# A nanobody against a Siphonobacter YCII-related protein

## The starting interface

The target is a YCII-related domain-containing protein from Siphonobacter, possibly just one domain of it.

Target sequence: MQYYIQAYDFTDENALIRRMQARPAHLQRMRELKQAGHFIMGGAILSDAGAMIGSVIIMDFPEEFMLMKWLETEPYLLEKVWDRIEIKPFRQAEV

The starting binder is a 126-residue nanobody: QVQLVESGGGLVQAGGSLRLSCAVSGRISSRSFMGWFRQAPGKEREFVATIARQSDLRLYADSVKGRFTISRDTAKNMVFLQMNSLKIEDTALYYCAVLPDIRFFRYYDESEYKYWGQGTQVTVSS

In silico complex, binder last:
């Protein structure tokens, strides 16, 4: 099952600093999930001024509990980068 | 339908420890979070900790991180809060709560939690 994850960051004055500090570990985790066949695509949501303010990620897991296992180690969740998180089943269009 | 009953509160000296328990009766989704909030006299209710029902995802308020540990027993449908190195500022009524679905959440926001217990009092003395 594919999953759509949309998250928006906290908006306090230190939120972007926390994101930048956690980002190397986040990207390393994404590379590991990609090698395991779970990460499909993702990236930062940008403000009109080009600042990172959130994330969109498409993941493919055979079972929902594996998504929850990923979140146990997700640096953006653990280091309080992501404020609001939305998770939905997803079907990628074939084009 | 879903009911939550807290226990384990009491009076303890600063620096001491307590373990809170919450028994959850009724059916909750495997996608739920089970968490703890607290309310000190004259203050707003605030987030303490939450744990996913299906995994070991644990999330803590900054004020308790490193001192409190949330855990669960899925077979008994229970959630626990181990509170160590207690401070006078930890004095509050502690509530167990359930966030029923991870499809959309701010894990620290009490408005996301649908089911609530009556609370158990924790009093920390000097």
């Amino acid at each position: 099952m594919q999953y759509y994850i949309q998250a928006y960051d906290f908006t306090d004055e230190n939120a972007l600093i926390r994101r930048m500090q956690a980002r190397p570990a986040h990207l390393q985790r994404m590379r590991e999930l990609k090698q395991a066949g779970h990460f499909i695509m993702g990236g930062a949501i940008l403000s009109d001024a080009g600042a990172m303010i959130g994330s969109v990620i498409i993941m493919d897991f055979p079972e929902e509990f594996m998504l929850m296992k990923w979140l146990e180690t997700e640096p953006y969740l653990l280091e309080k980068v992501w404020d609001r998180i939305e998770i939905k089943p997803f079907r990628q269009a074939e084009v | 339908q879903v009911q939550l009953v807290e226990s384990g509160g009491g009076l303890v000296q600063a620096g001491g420890s307590l373990r809170l328990s919450c028994a959850v009766s009724g059916r909750i989704s495997s996608r739920s979070f089970m968490g703890w909030f607290r309310q000190a006299p004259g203050k707003e209710r605030e987030f303490v900790a939450t744990i996913a029902r299906q995994s070991d995802l644990r999330l803590y308020a900054d004020s308790v991180k490193g001192r409190f540990t949330i855990s669960r027993d899925t077979a008994k449908n229970m959630v626990f809060l181990q509170m160590n190195s207690l401070k006078i500022e930890d004095t509050a009524l502690y509530y167990c709560a359930v966030l029923p679905d991870i499809r959309f959440f701010r894990y620290y926001d009490e408005s996301e939690y649908k089911y609530w217990g009556q609370g158990t009092q924790v009093t920390v003395s000097s």

Residues are numbered sequentially along each chain, not by an antibody scheme. Every structure and outcome here is a computed prediction, untested by experiment.

The binder's CDR3 runs along a target strand, with Arg103 and Phe105 making backbone hydrogen bonds to the target's Ile87 and Ile85. CDR2 lies across a helical surface bearing Met68, Leu71, Glu72 and Leu77. The binder's Arg31, Asp62 and Arg106 form salt bridges with the target's Glu64, Lys80 and Asp83, respectively. All substitutions are in the binder, each trial building on the best design so far.

## Leu77 and the strand edge

Trial 1 makes Leu59Phe and Tyr107Asp, at two residues that rest against the target's Leu77. In silico, affinity falls far below that of the starting design. The variant has no reliable placement, so its contacts are unknown. A charge beside leucine, or crowding by the new ring, could be responsible.

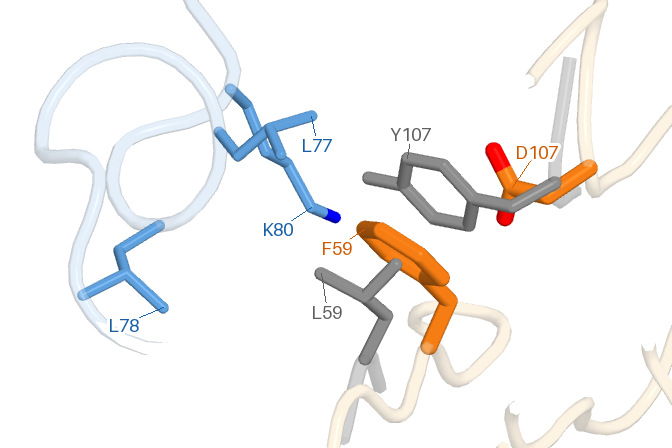
Leu59Phe and Tyr107Asp near the target's Leu77, Leu78 and Lys80, with old side chains gray, new ones orange and target residues blue. Each close-up shows one of several predicted models, with close polar atoms joined by dashes; some don't hold up in repeat predictions, and the text doesn't count them.

Trial 2 combines Gln54Gly, at a residue without steady target contact, and Phe104Tyr, whose original ring lies on the target's Arg84 and Glu86. For binding, the pair is predicted to be about neutral, and it is not kept. Gly54 stays clear of the target. Tyr104 retains Glu86 and trades Arg84 for contact and a hydrogen bond with Lys88, perhaps an even exchange.

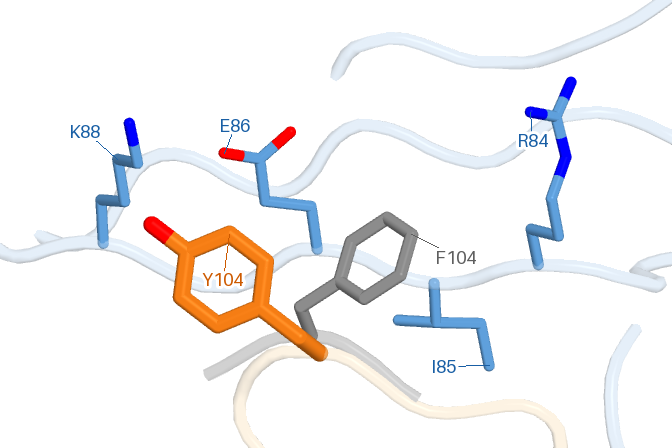
Phe104Tyr beside the target's Arg84, Glu86 and Lys88.

## Met68 and the neighboring strand

Trial 3 makes Ala52Leu and Arg103Gly. Ala52 only grazes the target's Met68, and Arg103 bonds to Ile87 through its backbone. In terms of predicted binding, this is a large improvement, and both substitutions carry forward. Leu52 now sits against Met68, as does the binder's Arg31, while Gly103 preserves the backbone bond. The binder's Asp62 loses its packing against Lys80. Better burial of the methionine plausibly helps, as might removing a positive charge near the target's Lys88, but the two cannot be separated.

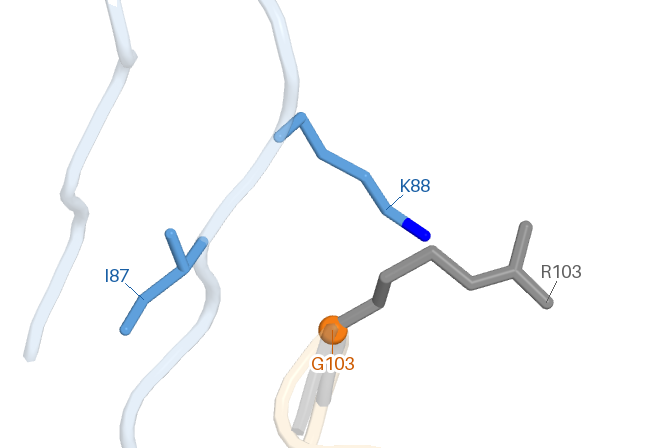
Arg103Gly beside the target's Ile87 and Lys88.

Trial 4 tests Leu52Ser and Ile102Asn. Leu52 covers the target's Met68, and Ile102 lightly brushes Leu67, Met68 and Ile87. The change is computed to hurt binding badly. Ser52 hardly reaches Met68, Asn102 has no steady contact, and Arg31 leaves the methionine. The binder's Phe33 and Gln54 meet Met68 instead, and Ser55 hydrogen-bonds to Glu72, but these apparently cannot replace two hydrophobic side chains.

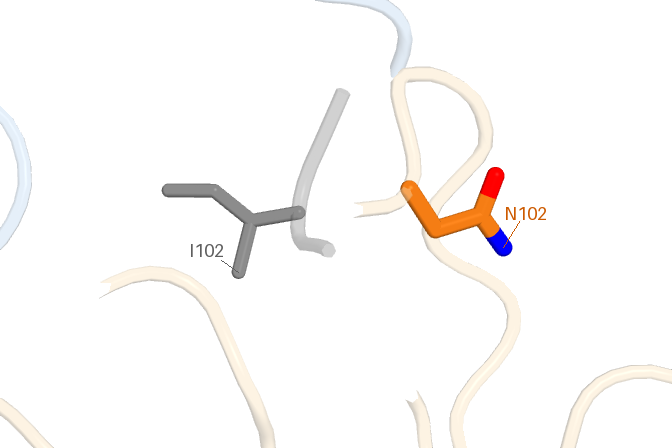
Ile102Asn, with the old binder laid onto the new pose and no target residue close enough to draw.

Trial 5 pairs Arg53Trp with Phe104Tyr. Arg53 has no steady contact, and Phe104 lies on the target's Arg84 and Glu86. In the model, the variant looks like a better binder than the best design so far, and both substitutions are kept. Trp53 also makes no lasting contact, and Tyr104 has the same partners as the phenylalanine, without the Lys88 bond of trial 2. The contacts do not explain the gain.

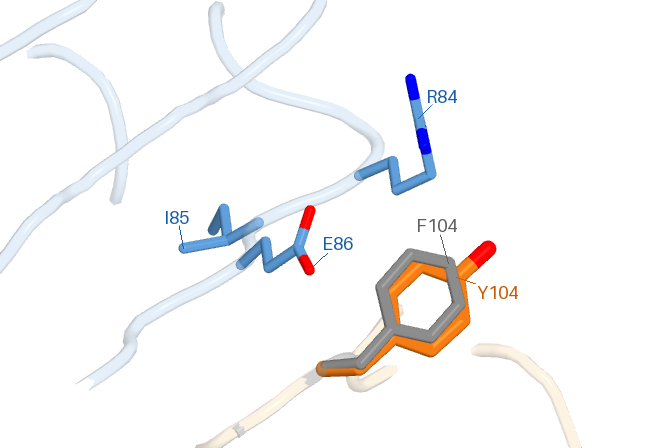
Phe104Tyr against the target's Arg84, Ile85 and Glu86.

## Glu72 and the Ile85–Ile87 stretch

Trial 6 makes Ser55Ile and Phe105Tyr. Ser55 touches the target's Glu72, while Phe105 both rests on Ile85 and bonds to its backbone. The pair makes the predicted interaction much weaker, and no dependable bound structure emerges. An added hydroxyl may fit poorly in the hydrophobic surroundings of position 105, or isoleucine may crowd the helix.

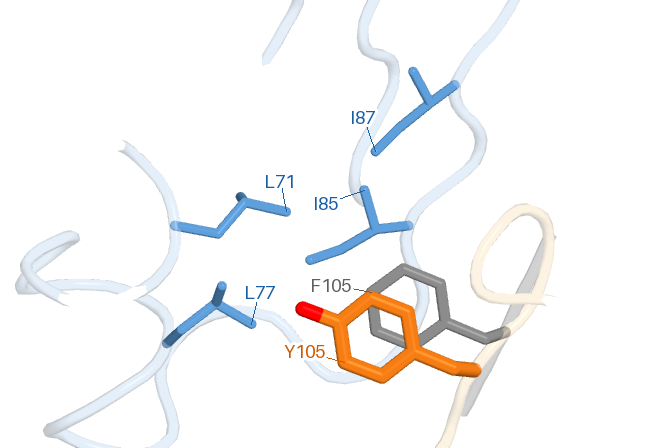
Phe105Tyr among the target's Leu71, Leu77, Ile85 and Ile87.

Trial 7 introduces Gly103Tyr and Tyr107Glu, where Gly103 bonds to the backbone of the target's Ile87 and Tyr107 leans on Leu77. Computed affinity declines steeply relative to the best design so far. Tyr103 keeps the backbone bond but adds no steady side-chain contact, and Glu107 scarcely meets Leu77. As in trial 1, an acid beside this leucine is a suspect, though bulk at 103 may also cost.

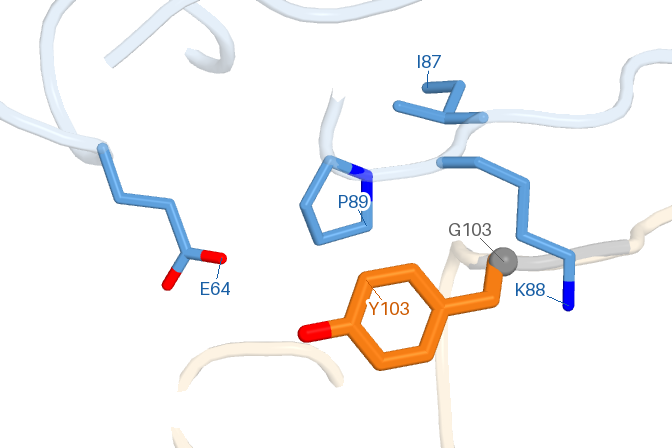
Gly103Tyr near the target's Glu64, Ile87, Lys88 and Pro89.

Trial 8 makes Ser55Tyr and Phe105Ile, replacing the serine against the target's Glu72 and the ring on Ile85. For binding, the pair is predicted to be strongly detrimental. Tyr55 spreads over Phe65, Met68, Lys69 and Glu72. Ile105 keeps the backbone bond but loses the side-chain contact with Ile85, and the binder's Arg106 no longer nestles against Asp83. Wider coverage of the helix seems not to offset a looser fit along the strand.

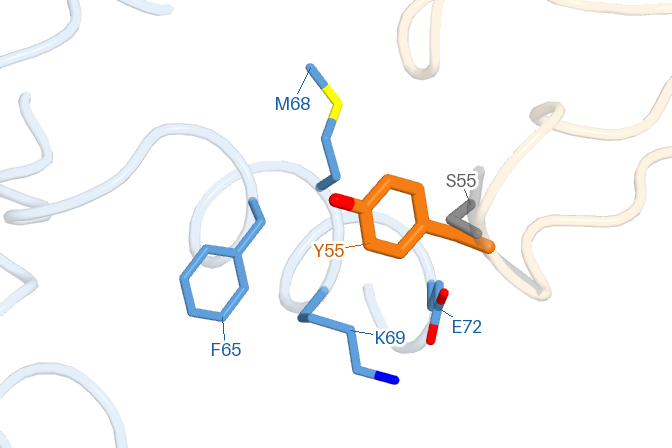
Ser55Tyr beside the target's Phe65, Met68, Lys69 and Glu72.

Trial 9 tests Ile102Leu and Tyr104Leu. Ile102 now contacts the target's Met68, and Tyr104 covers Arg84 and Glu86. In predicted binding, this is a step backward from the best design so far. Both leucines keep those partners, but the binder's Arg31 loses Met68 and its Leu57 loses Leu77. Shape may matter here: leucine branches differently from isoleucine and lacks a flat ring to lay across long charged side chains.

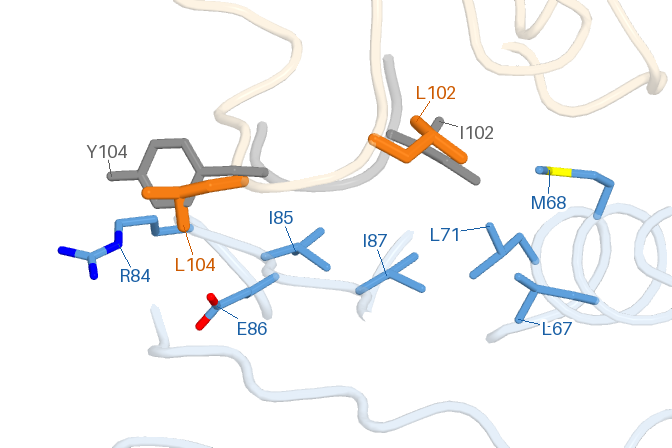
Ile102Leu and Tyr104Leu near the target's Met68, Arg84, Glu86 and Ile87.

## Leu78, Phe10 and Asp83

Trial 10 makes Leu59Ala and Gly103Glu. Leu59 sits against the target's Leu77 and Leu78, and Gly103 pairs with the backbone of Ile87. The change is expected to hurt binding severely, and the model cannot place the variant with confidence. Alanine is probably too short to cover the leucines, while glutamate returns bulk and charge to position 103.

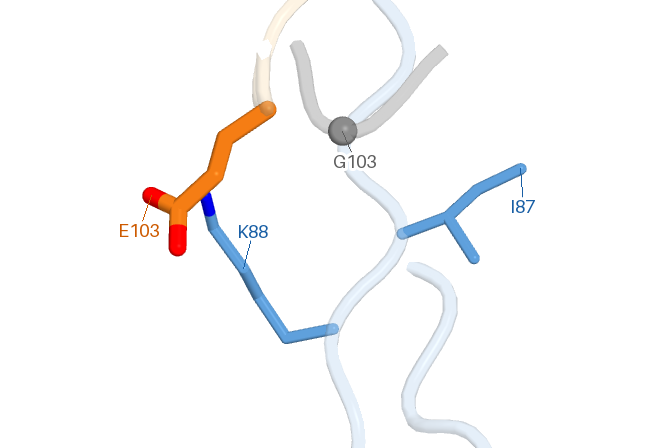
Gly103Glu near the target's Ile87 and Lys88, with the variant laid onto the earlier design's pose.

Trial 11 combines Gln54Gly and Tyr108His. Gln54 has no steady contact, while Tyr108 touches the target's Phe10 and hydrogen-bonds to Asp83. The variant looks like a better binder in the prediction, and both substitutions carry forward. His108 fills both roles with a smaller ring, and Gly54 just brushes Met68, while the binder's Leu57 and Tyr107 lose contact with Leu77. These contacts offer no clear reason for the gain. Gln54Gly also appears in the neutral trial 2, but with a different partner, so credit remains uncertain.

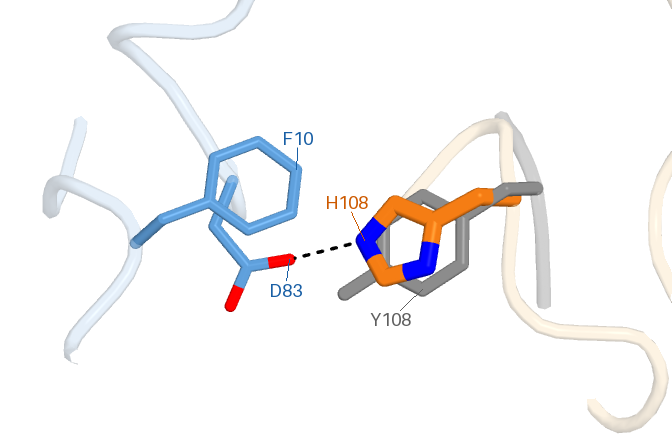
Tyr108His beside the target's Phe10 and Asp83.

## Glu64 and its helix

Trial 12 makes Arg31Tyr and Arg106Gly. Arg31 lies against the target's Glu64 and Met68, and Arg106 against Asp83 and Arg84, each forming a salt bridge with its acidic partner. Relative to the best design so far, the modelled interaction is far weaker. Tyr31 hydrogen-bonds to Glu64 and touches Leu67 and Met68, but Gly106 has only slight contact and Ile102 loses Met68. New salt bridges from the binder's Asp109 and Glu112 to Arg84 apparently do not make up for those lost.

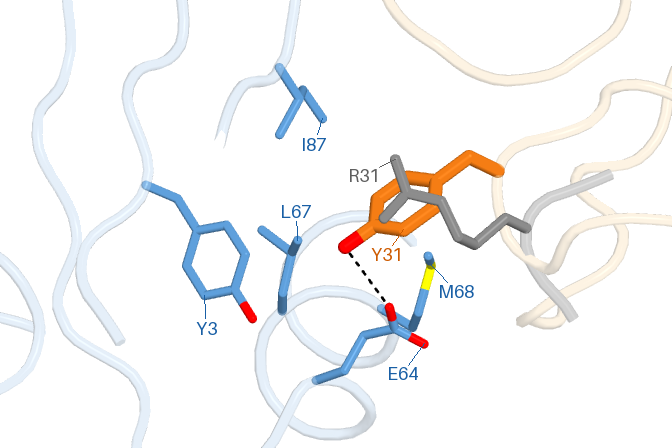
Arg31Tyr among the target's Glu64, Leu67, Met68 and Ile87.

Trial 13 tests Arg31Asp and Ser55Asn, replacing the salt-bridge partner of the target's Glu64 and a serine now resting on Met68. In silico, affinity drops sharply. Asp31 puts a negative charge close to Glu64, likely turning attraction into repulsion. Asn55 hydrogen-bonds to the Met68 backbone and touches Glu72, while the binder's Asp56 loses its packing there.

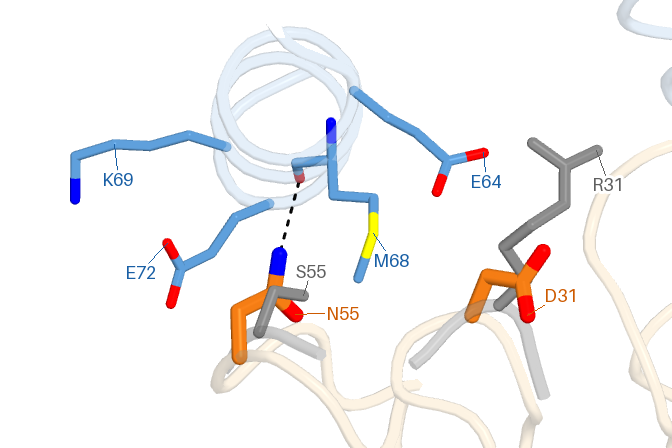
Ser55Asn and Arg31Asp along the target's Glu64, Met68, Lys69 and Glu72.

Trial 14 makes Arg31Asn and Gly54Ser. Arg31 engages the target's Glu64 and Met68, and Gly54 grazes Met68. The pair is predicted to be detrimental to binding. Asn31 hydrogen-bonds to Glu64 and still touches Met68, and Ser54 makes the same faint contact as glycine. A neutral hydrogen bond is probably an incomplete substitute for the salt bridge.

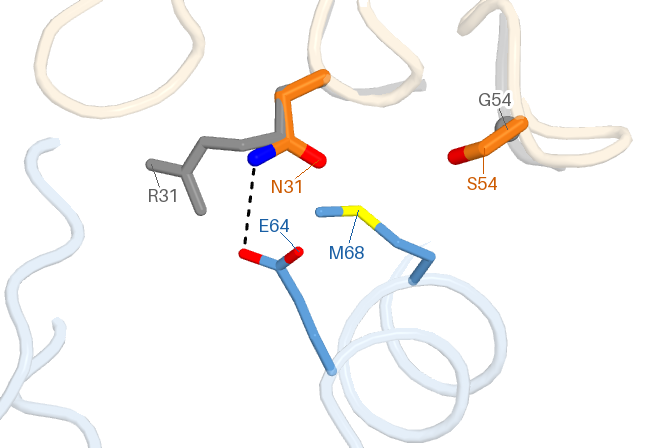
Arg31Asn and Gly54Ser near the target's Glu64 and Met68.

## Across helix and strand

Trial 15 introduces Leu52Ile and Phe105Pro. Leu52 covers the target's Met68, and Phe105 holds Ile85 through both side chain and backbone. In predicted binding, this is a long step backward, with no trustworthy bound arrangement. Proline lacks a backbone NH and removes the aromatic ring, so it probably disrupts the strand pairing. Isoleucine's share of the loss is unknown.

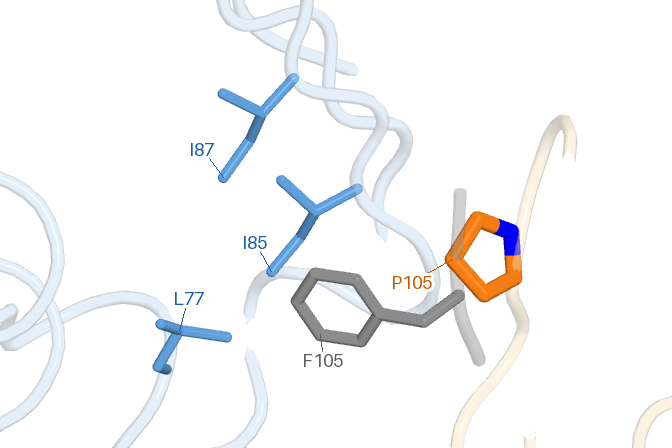
Phe105Pro near the target's Leu77, Ile85 and Ile87.

Trial 16 makes Arg31Phe and Asp56Lys. Arg31 bridges to the target's Glu64 and touches Met68, while Asp56 contacts Glu72 through packing and a backbone hydrogen bond, despite their like charges. The change is computed to hurt binding. Phe31 touches the same residues without the salt bridge, and Ile102 loses Met68. Lys56 keeps both contacts and removes the like-charge pairing but forms no salt bridge, apparently too little compensation.

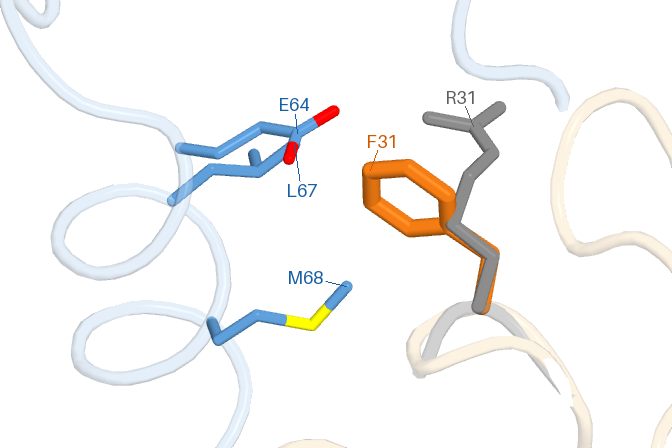
Arg31Phe beside the target's Glu64, Leu67 and Met68.

## What the target wants

The best design overall comes from trial 11 and carries Ala52Leu, Arg53Trp, Gln54Gly, Arg103Gly, Phe104Tyr and Tyr108His. It is predicted to bind far better than the start, with a confidently modelled interface.

Final sequence: QVQLVESGGGLVQAGGSLRLSCAVSGRISSRSFMGWFRQAPGKEREFVATILWGSDLRLYADSVKGRFTISRDTAKNMVFLQMNSLKIEDTALYYCAVLPDIGYFRYHDESEYKYWGQGTQVTVSS

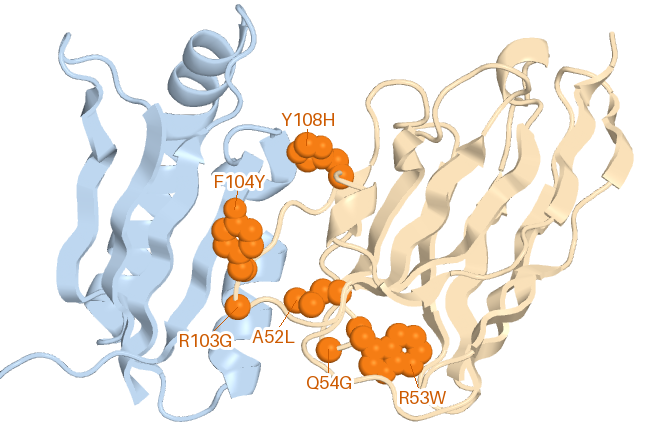
The whole final complex, with the target pale blue, the binder pale orange and side chains that differ from the start as orange spheres.

Every trial changes two residues, so individual preferences are inferences. On the helical surface, the predictions favor hydrophobic cover for the target's Met68 from binder Leu52 and Ile102, and for Leu77 and Leu78 from Leu59. They also favor a small serine at binder position 55 and arginine at 31 to pair with the target's Glu64.

Along the strand, they favor intact backbone pairing from binder Gly103 and Phe105 to the target's Ile87 and Ile85, with the phenylalanine ring against Ile85. An aromatic residue at 104 suits the target's Arg84 and Glu86, arginine at 106 suits Asp83, and a hydrogen-bonding ring such as histidine at 108 serves both Phe10 and Asp83. Trp53 and Gly54 belong to improved variants but have no clear interface role.

The predictions argue against acids at binder positions 31 and 107, polar residues at 52 and 102, bulk at 55 or 103, and replacing Leu59, Phe105 or Arg106. New contacts elsewhere do not rescue the variants that give up these anchors.